Researcher: The target is an addiction module antidote protein from Desulfovibrionaceae, possibly just one domain of it: MSKELRGAVPFDEGMADMYRKNPEMAAGMLNQCLEDGDAEMLLVTLRQIAKAFGGVSHVAEMAGLSETSLYRTLSRNGNPNLKTLMSISNVIGMRLAFVPKTPSSARP

The starting binder is a nanobody: EVQLVESGGGLVQAGESLRLSCAASGSIIEMLLMGWYRQPPGKQREGVAAISSDGSTAYAESVKGRFAISKANAKNTVYLQMNSLRPEDTAVYYCKVAIPKNSYWGQGTQVTVSS

The two are predicted to dock like this:
């Protein structure tokens, strides 16, 4: 099937392609979710990035989870334990870090 | 350090069109992604459309064929042309810009589509 017949891709697939091309952009999206305290969007964003790194099944294998468990864990209602989150981060080429907060507004 | 100014929202009738704009300003911007998300009443924020620095685009299935994202690189501005609007498109629309290691949300603009 030609590329022109797929000119508009599903949002998640398109975002995965963009994240794969730009790891710094992926980091930017994740960091803002953390800054906002938006755990639900953080997990959804991780799922999109997982597609960029071989798909959810690959990430599940590397994190020691079933594919079904990883889909649930990365849903908006998911709650990964710390060890699982660290494993997922390593697979997607990211590391977790603590950064001191500055006394500044969340708005410009 | 990046400010986003959204415009173009409003109240329209079903079947009409709107064009949203989002202008980015601030010091030193390498725009890796510009996009639009929306939050319908009582629902979670969802992705609508995005365009990367290389021109690649992505659309939610519910807006494909009706909405078109574009950018003007010289102005650091992203546009969302919204055609054939439906009541289901009613939401607060948020601009999103990603740069290396950071991203920013706009404050949102209300789009209301009445039947």
């Amino acid at each position: 099937m030609s590329k022109e017949l797929r000119g508009a891709v599903p949002f998640d697939e398109g975002m995965a392609d963009m994240y794969r091309k730009n790891p710094e952009m992926a980091a930017g999206m994740l960091n803002q979710c953390l800054e906002d305290g938006d755990a639900e969007m953080l997990l959804v964003t991780l799922r999109q990035i997982a597609k960029a790194f071989g798909g959810v099944s690959h990430v599940a294998e590397m994190a020691g989870l079933s594919e079904t468990s990883l889909y649930r864990t990365l849903s908006r209602n998911g709650n990964p334990n710390l060890k699982t989150l660290m494993s997922i981060s390593n697979v997607i080429g990211m590391r977790l870090a603590f950064v001191p907060k500055t006394p500044s507004s969340a708005r410009p | 350090e990046v400010q986003l100014v959204e415009s173009g929202g409003g109240l329209v009738q079903a079947g009409e069109s709107l064009r949203l704009s989002c202008a980015a300003s601030g010091s030193i911007i390498e725009m890796l992604l510009m996009g639009w998300y929306r939050q319908p009443p009582g629902k979670q924020r969802e992705g609508v459309a995005a365009i990367s620095s290389d021109g690649s685009t992505a659309y939610a299935e519910s807006v494909k064929g009706r909405f078109a994202i574009s950018k003007a690189n010289a102005k650091n501005t992203v546009y969302l042309q919204m055609n054939s609007l439906r009541p289901e498109d009613t939401a607060v629309y948020y601009c999103k810009v990603a740069i290396p290691k950071n991203s920013y949300w706009g404050q949102g603009t209300q789009v209301t589509v009445s039947s």

With each chain numbered sequentially, how does the nanobody sit?

Modeller: Every structure and binding change here is a computational prediction, not an observation. The nanobody lies against a mostly helical surface rich in methionine. Its CDR1 residues L32 and L33 pack on target M25, while CDR2 covers target F11, G14 and M18. CDR3 runs along target E24, M25, G28 and M29, with a hydrogen bond from binder S103 to the G28 backbone. The framework joins in, with Y37 against target F11 and Q44 against target E40 and R76.

Researcher: Could N102→R, in CDR3, boost affinity for the target?

Modeller: Yes, it is predicted to, and this variant becomes the current lead. The asparagine grazes target G28, whereas the longer arginine grazes Q32. Elsewhere, binder A50 comes to rest on target F11. That extra packing may help, but the arginine's own faint contact explains little.

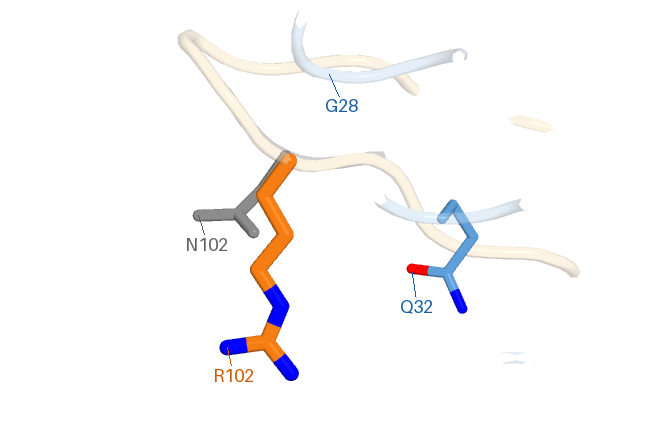
N102→R near target G28 and Q32, with the old side chain gray, the new one orange and target residues blue. These views use one predicted model apiece and draw its polar contacts as dashes; a bond that most other predictions lack is treated as absent in the text.

Researcher: How would you classify binding with A58→V and Y59→V together in CDR2?

Modeller: Essentially unchanged in the prediction, so neither is kept. V58 retains alanine's contacts with target F11 and G14 and adds M15 and M18. However, V59 lacks the backbone hydrogen bond that Y59 makes with F11, and binder A50 loses its packing on F11. Gains and losses may cancel, though the two mutations cannot be judged separately.

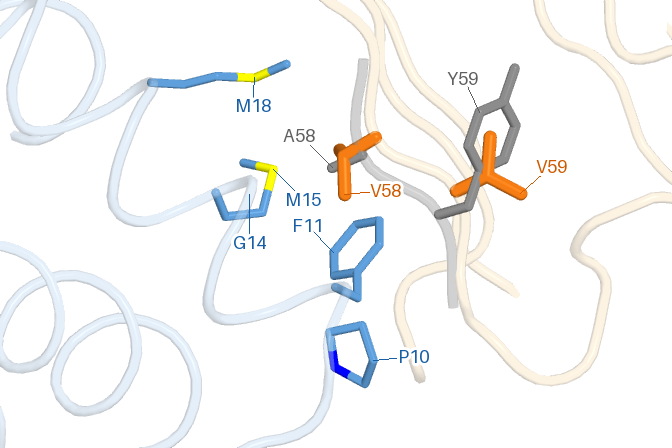
A58→V and Y59→V beside target F11, G14, M15 and M18.

Researcher: Would S52→N, in CDR2, tighten or loosen the grip?

Modeller: Tighten it, the model predicts, and N52 joins the current lead. Both serine and asparagine pack on target M18. The larger amide might fit that flexible side chain more snugly, but no new contact accounts for the gain.

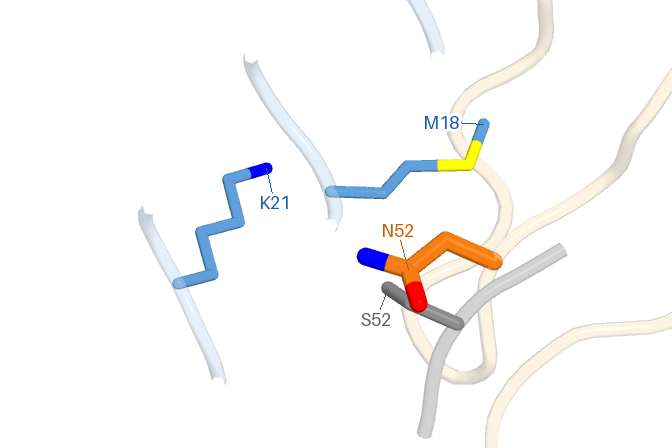
S52→N beside target M18 and K21.

Researcher: Could S103→G, in CDR3, strengthen binding?

Modeller: No, predicted binding falls sharply, so serine stays. In the current lead it only brushes target M29 and Q32, and glycine brushes G28 and Q32. That difference hardly explains the drop. Glycine does lack the hydroxyl that can bond to the target's G28 backbone, and it may also make the loop floppier.

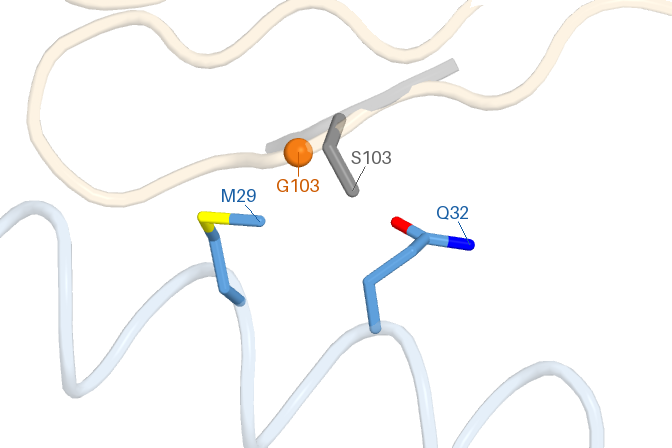
S103→G near target M29 and Q32.

Researcher: Does A58→G, in CDR2, leave binding increased, decreased or unchanged?

Modeller: Greatly decreased, by prediction, and it is dropped. Alanine packs on target F11 and G14, while glycine merely skims V9, P10 and F11. Because target G14 has no side chain, it probably leaves a shallow hollow that alanine's methyl fills. Added packing of binder K101 on target E24 does not compensate.

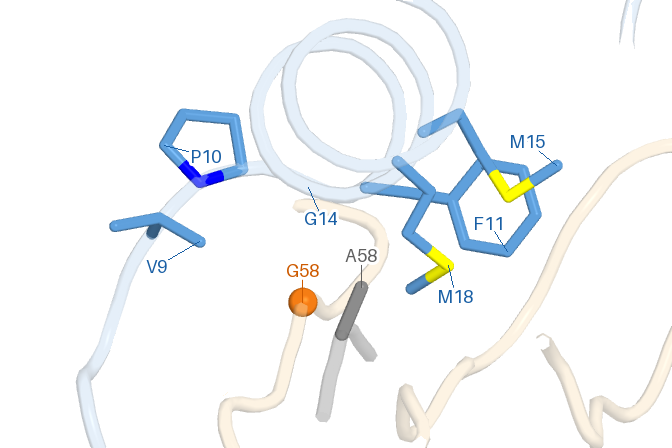
A58→G facing target V9, P10, F11 and G14.

Researcher: Would L32→F, in CDR1, make the hold tighter or looser?

Modeller: Much looser in the model, so leucine remains. Phenylalanine keeps leucine's packing on target M25 and also reaches N22, but a salt bridge between binder R45 and target D38 disappears. The rigid ring may fit poorly here and disturb how the whole nanobody sits.

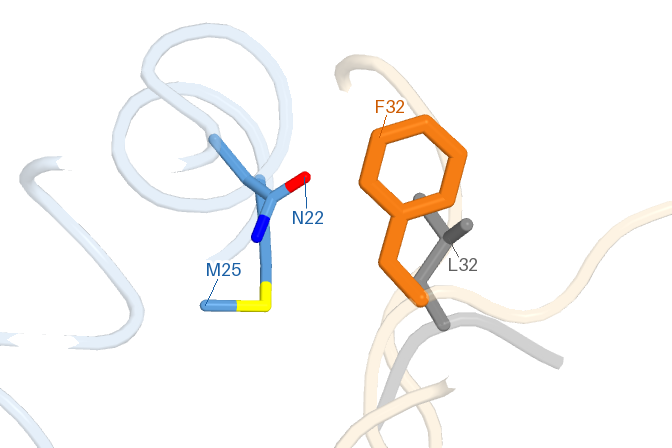
L32→F beside target N22 and M25.

Researcher: Could A58→P raise affinity?

Modeller: No, it likely reduces predicted affinity, and it is not kept. Proline packs on target F11 and G14 as alanine does, but the binder shifts. Its Q44 gains contacts with target V44 and R47, while its L33 and A50 leave target M18. Binder D54 also approaches target D17, bringing like charges together. Proline's constrained backbone may be what forces this rearrangement.

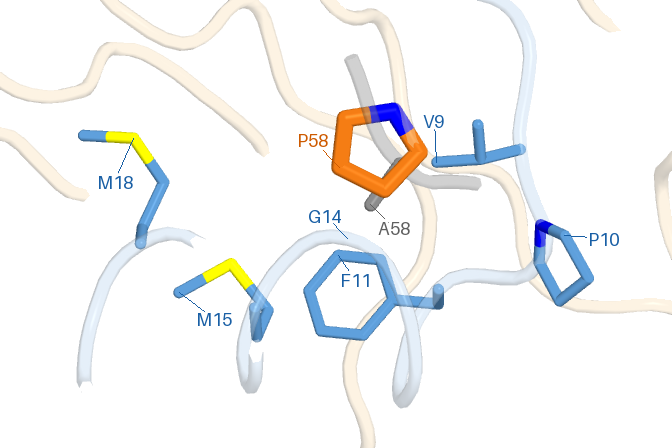
A58→P beside target F11, G14 and M18.

Researcher: How would you classify the effect of A58→Y?

Modeller: A large predicted decrease, so the current lead keeps alanine. Tyrosine adds target V9 and M18 to the contacts with F11 and G14. Yet binder L33 loses target M25, A50 loses M18, and D54 loses its salt bridge with K21. The bulky ring seems to win its contacts at the expense of other binder residues.

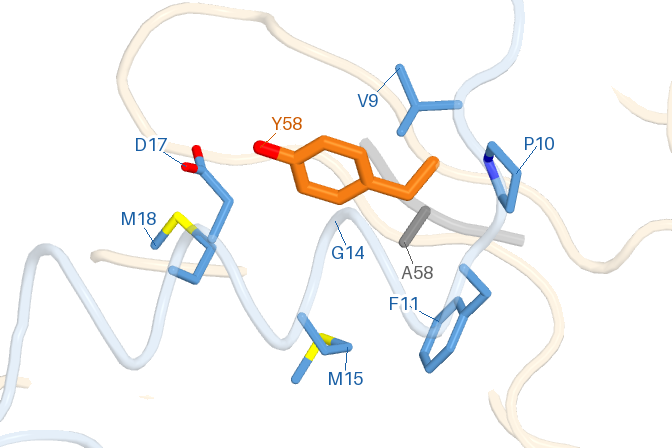
A58→Y beside target V9, F11, G14 and M18.

Researcher: Would A98→I, in CDR3, tighten or loosen the grip?

Modeller: It is expected to tighten it, and I98 enters the current lead. Alanine packs only on target M25, whereas isoleucine spans M25, G28 and M29, a nonpolar stretch of helix suited to a larger hydrophobic side chain. Binder L32 and K101 also gain contacts with target E24. Together these apparently outweigh the loss of the binder's R45 salt bridge to target D38 and its L33 and A50 packing on M18.

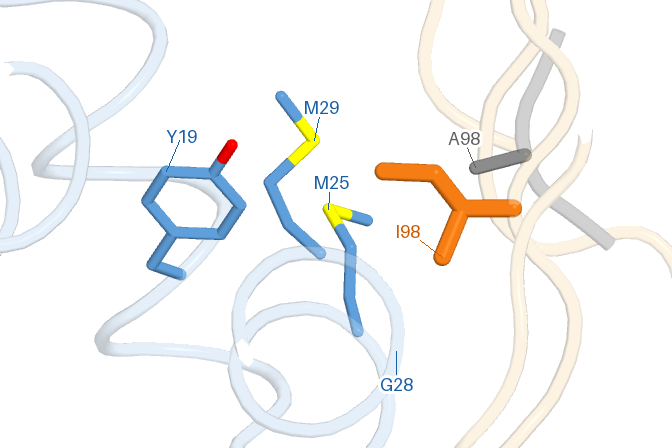
A98→I beside target Y19, M25, G28 and M29.

Researcher: Could E30→R, in CDR1, improve binding?

Modeller: No, computed binding weakens, and glutamate stays. Neither side chain touches the target consistently, so the contacts offer no explanation. Reversing the charge could affect the loop's shape or longer-range electrostatics, but that is conjecture.

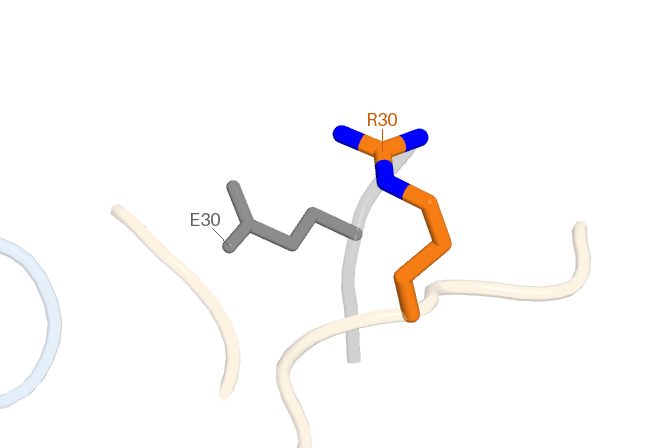
E30→R, with no target residue close enough to be drawn.

Researcher: Is binding increased, decreased or unchanged by P100→G in CDR3?

Modeller: Steeply decreased, the prediction says, so proline is retained. Either residue makes only glancing contact with target E24. With glycine, though, binder I98 loses target G28 and M29, and L32 loses E24. Recovering the binder's A50 packing on target M18 and D54 salt bridge to K21 is not enough. Proline's stiffness probably holds the loop so that I98 can pack.

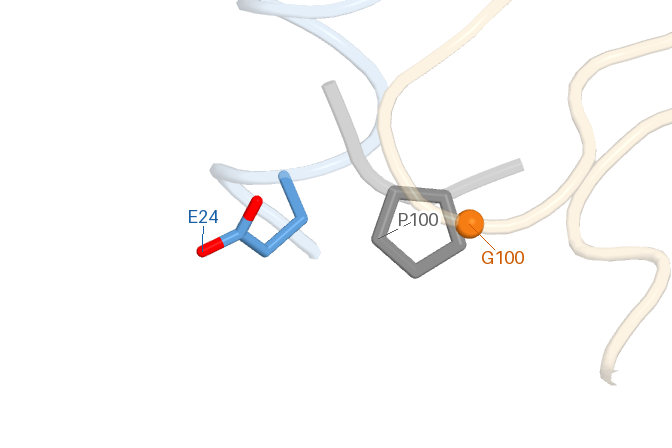
P100→G near target E24.

Researcher: Would L32→S firm up or relax the hold?

Modeller: Relax it, according to the model, and it is set aside. Leucine packs on target E24 and M25, but the short, polar serine hardly reaches M25. Binder L33 and A50 regain target M18, while Q44 loses its packing on E40. Since phenylalanine also fares badly, this spot seems to suit a medium-sized aliphatic side chain.

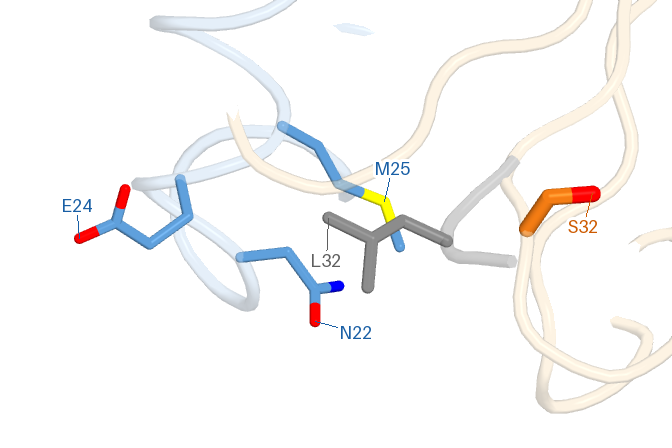
L32→S near target N22, E24 and M25.

Researcher: Could I29→S, in CDR1, boost affinity?

Modeller: No, predicted binding stays about level, and the current lead keeps isoleucine. Neither residue has a lasting contact with the target, which may be why so different a side chain is tolerated.

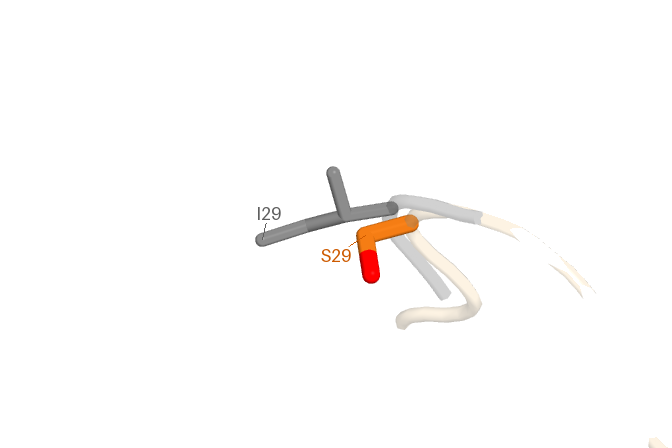
I29→S, with no target residue near enough to be shown.

Researcher: How would you classify A50→V in CDR2 combined with S103→N in CDR3?

Modeller: Predicted binding is heavily decreased, and neither is carried forward. In the current lead, A50 packs on target F11 and S103 hydrogen-bonds to the target's G28 backbone. The variant has no reliable bound arrangement, so its contacts are unknown. Both replacements are larger and could crowd the interface, but the loss cannot be pinned on either alone.

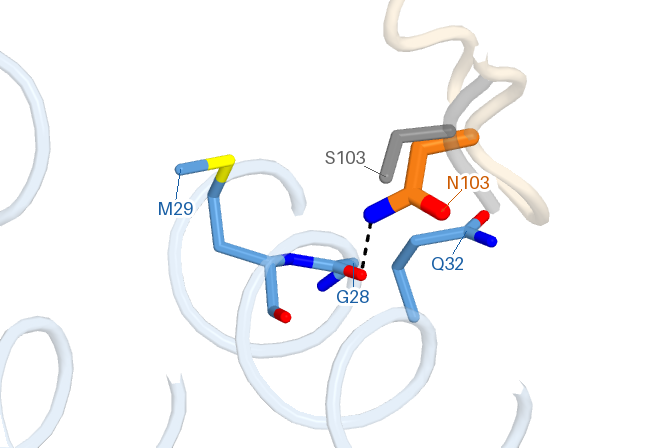
S103→N near target G28, M29 and Q32.

Researcher: Would S56→D in CDR2, together with K101→Y in CDR3, tighten or loosen the grip?

Modeller: Tighten it, by prediction, and both pass into the current lead. Y101 preserves lysine's packing on target E24 and its backbone hydrogen bonds with E24 and N31. It adds another hydrogen bond to E24 and packing on A27, while binder P100 settles against E24. S56 lightly touches target M18, and D56 also edges toward K21, whose charge is complementary. Tyrosine shows the clearer contact changes, but neither mutation is tested alone.

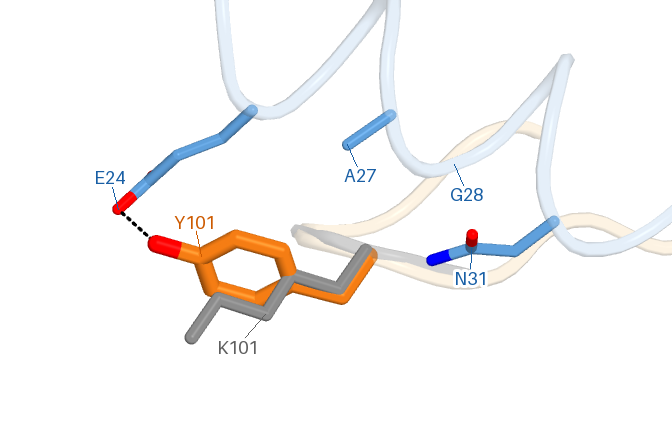
K101→Y beside target E24, A27, G28 and N31.

Researcher: Could S103→I strengthen binding?

Modeller: No, it is predicted to weaken binding severely, so serine stays. Isoleucine cannot reproduce the hydroxyl's hydrogen bond to the target's G28 backbone, and the model finds no dependable placement for this variant. Given that glycine also fails, the position probably needs a side chain that is both small and able to hydrogen-bond.

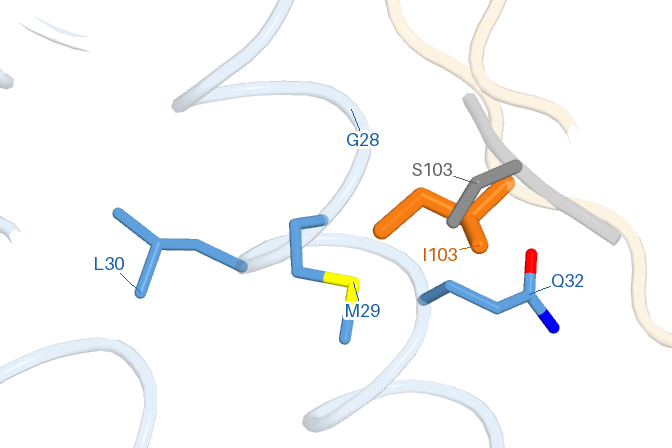
S103→I laid onto the earlier design's pose, near target G28, M29, L30 and Q32.

Researcher: Which design comes out best overall?

Modeller: The one carrying S52→N, S56→D, A98→I, K101→Y and N102→R. It is predicted to bind far better than the starting nanobody, with a confidently modelled interface.

Its sequence is: EVQLVESGGGLVQAGESLRLSCAASGSIIEMLLMGWYRQPPGKQREGVAAINSDGDTAYAESVKGRFAISKANAKNTVYLQMNSLRPEDTAVYYCKVIIPYRSYWGQGTQVTVSS

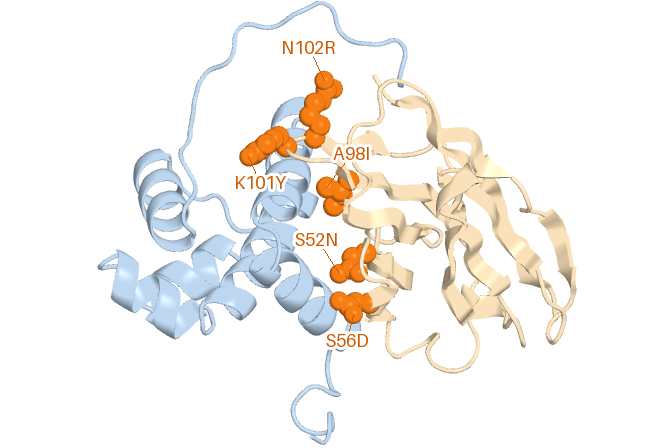
The whole final complex, with the target pale blue, the binder pale orange and side chains that differ from the start as orange spheres.

Researcher: What does this target want from a binder?

Modeller: The predictions favor well-fitted nonpolar packing on its helices, supported by hydrogen bonds to its backbone. Around target E24, M25, G28 and M29, that means leucine at binder position 32, a larger aliphatic residue such as isoleucine at 98, a rigid proline at 100 and a small hydroxyl at 103. Tyrosine at 101 fits against target E24 and A27, though its benefit is seen only alongside D56. Arginine at 102 is favored over asparagine for unclear reasons.

On the target's F11, G14 and M18 patch, they favor a small side chain at binder 58 and asparagine over serine at 52, with Y59 pairing its backbone with F11. Binder L33, Y37, Q44, R45, K96 and W105 complete the interface, although no trial varies them.

The things to avoid are aromatic bulk at binder 32 or 58, serine at 32, proline at 58, glycine at 58, 100 or 103, isoleucine at 103 and arginine at 30. Extra contacts at one position are not enough if the rest of the binder loses its fit.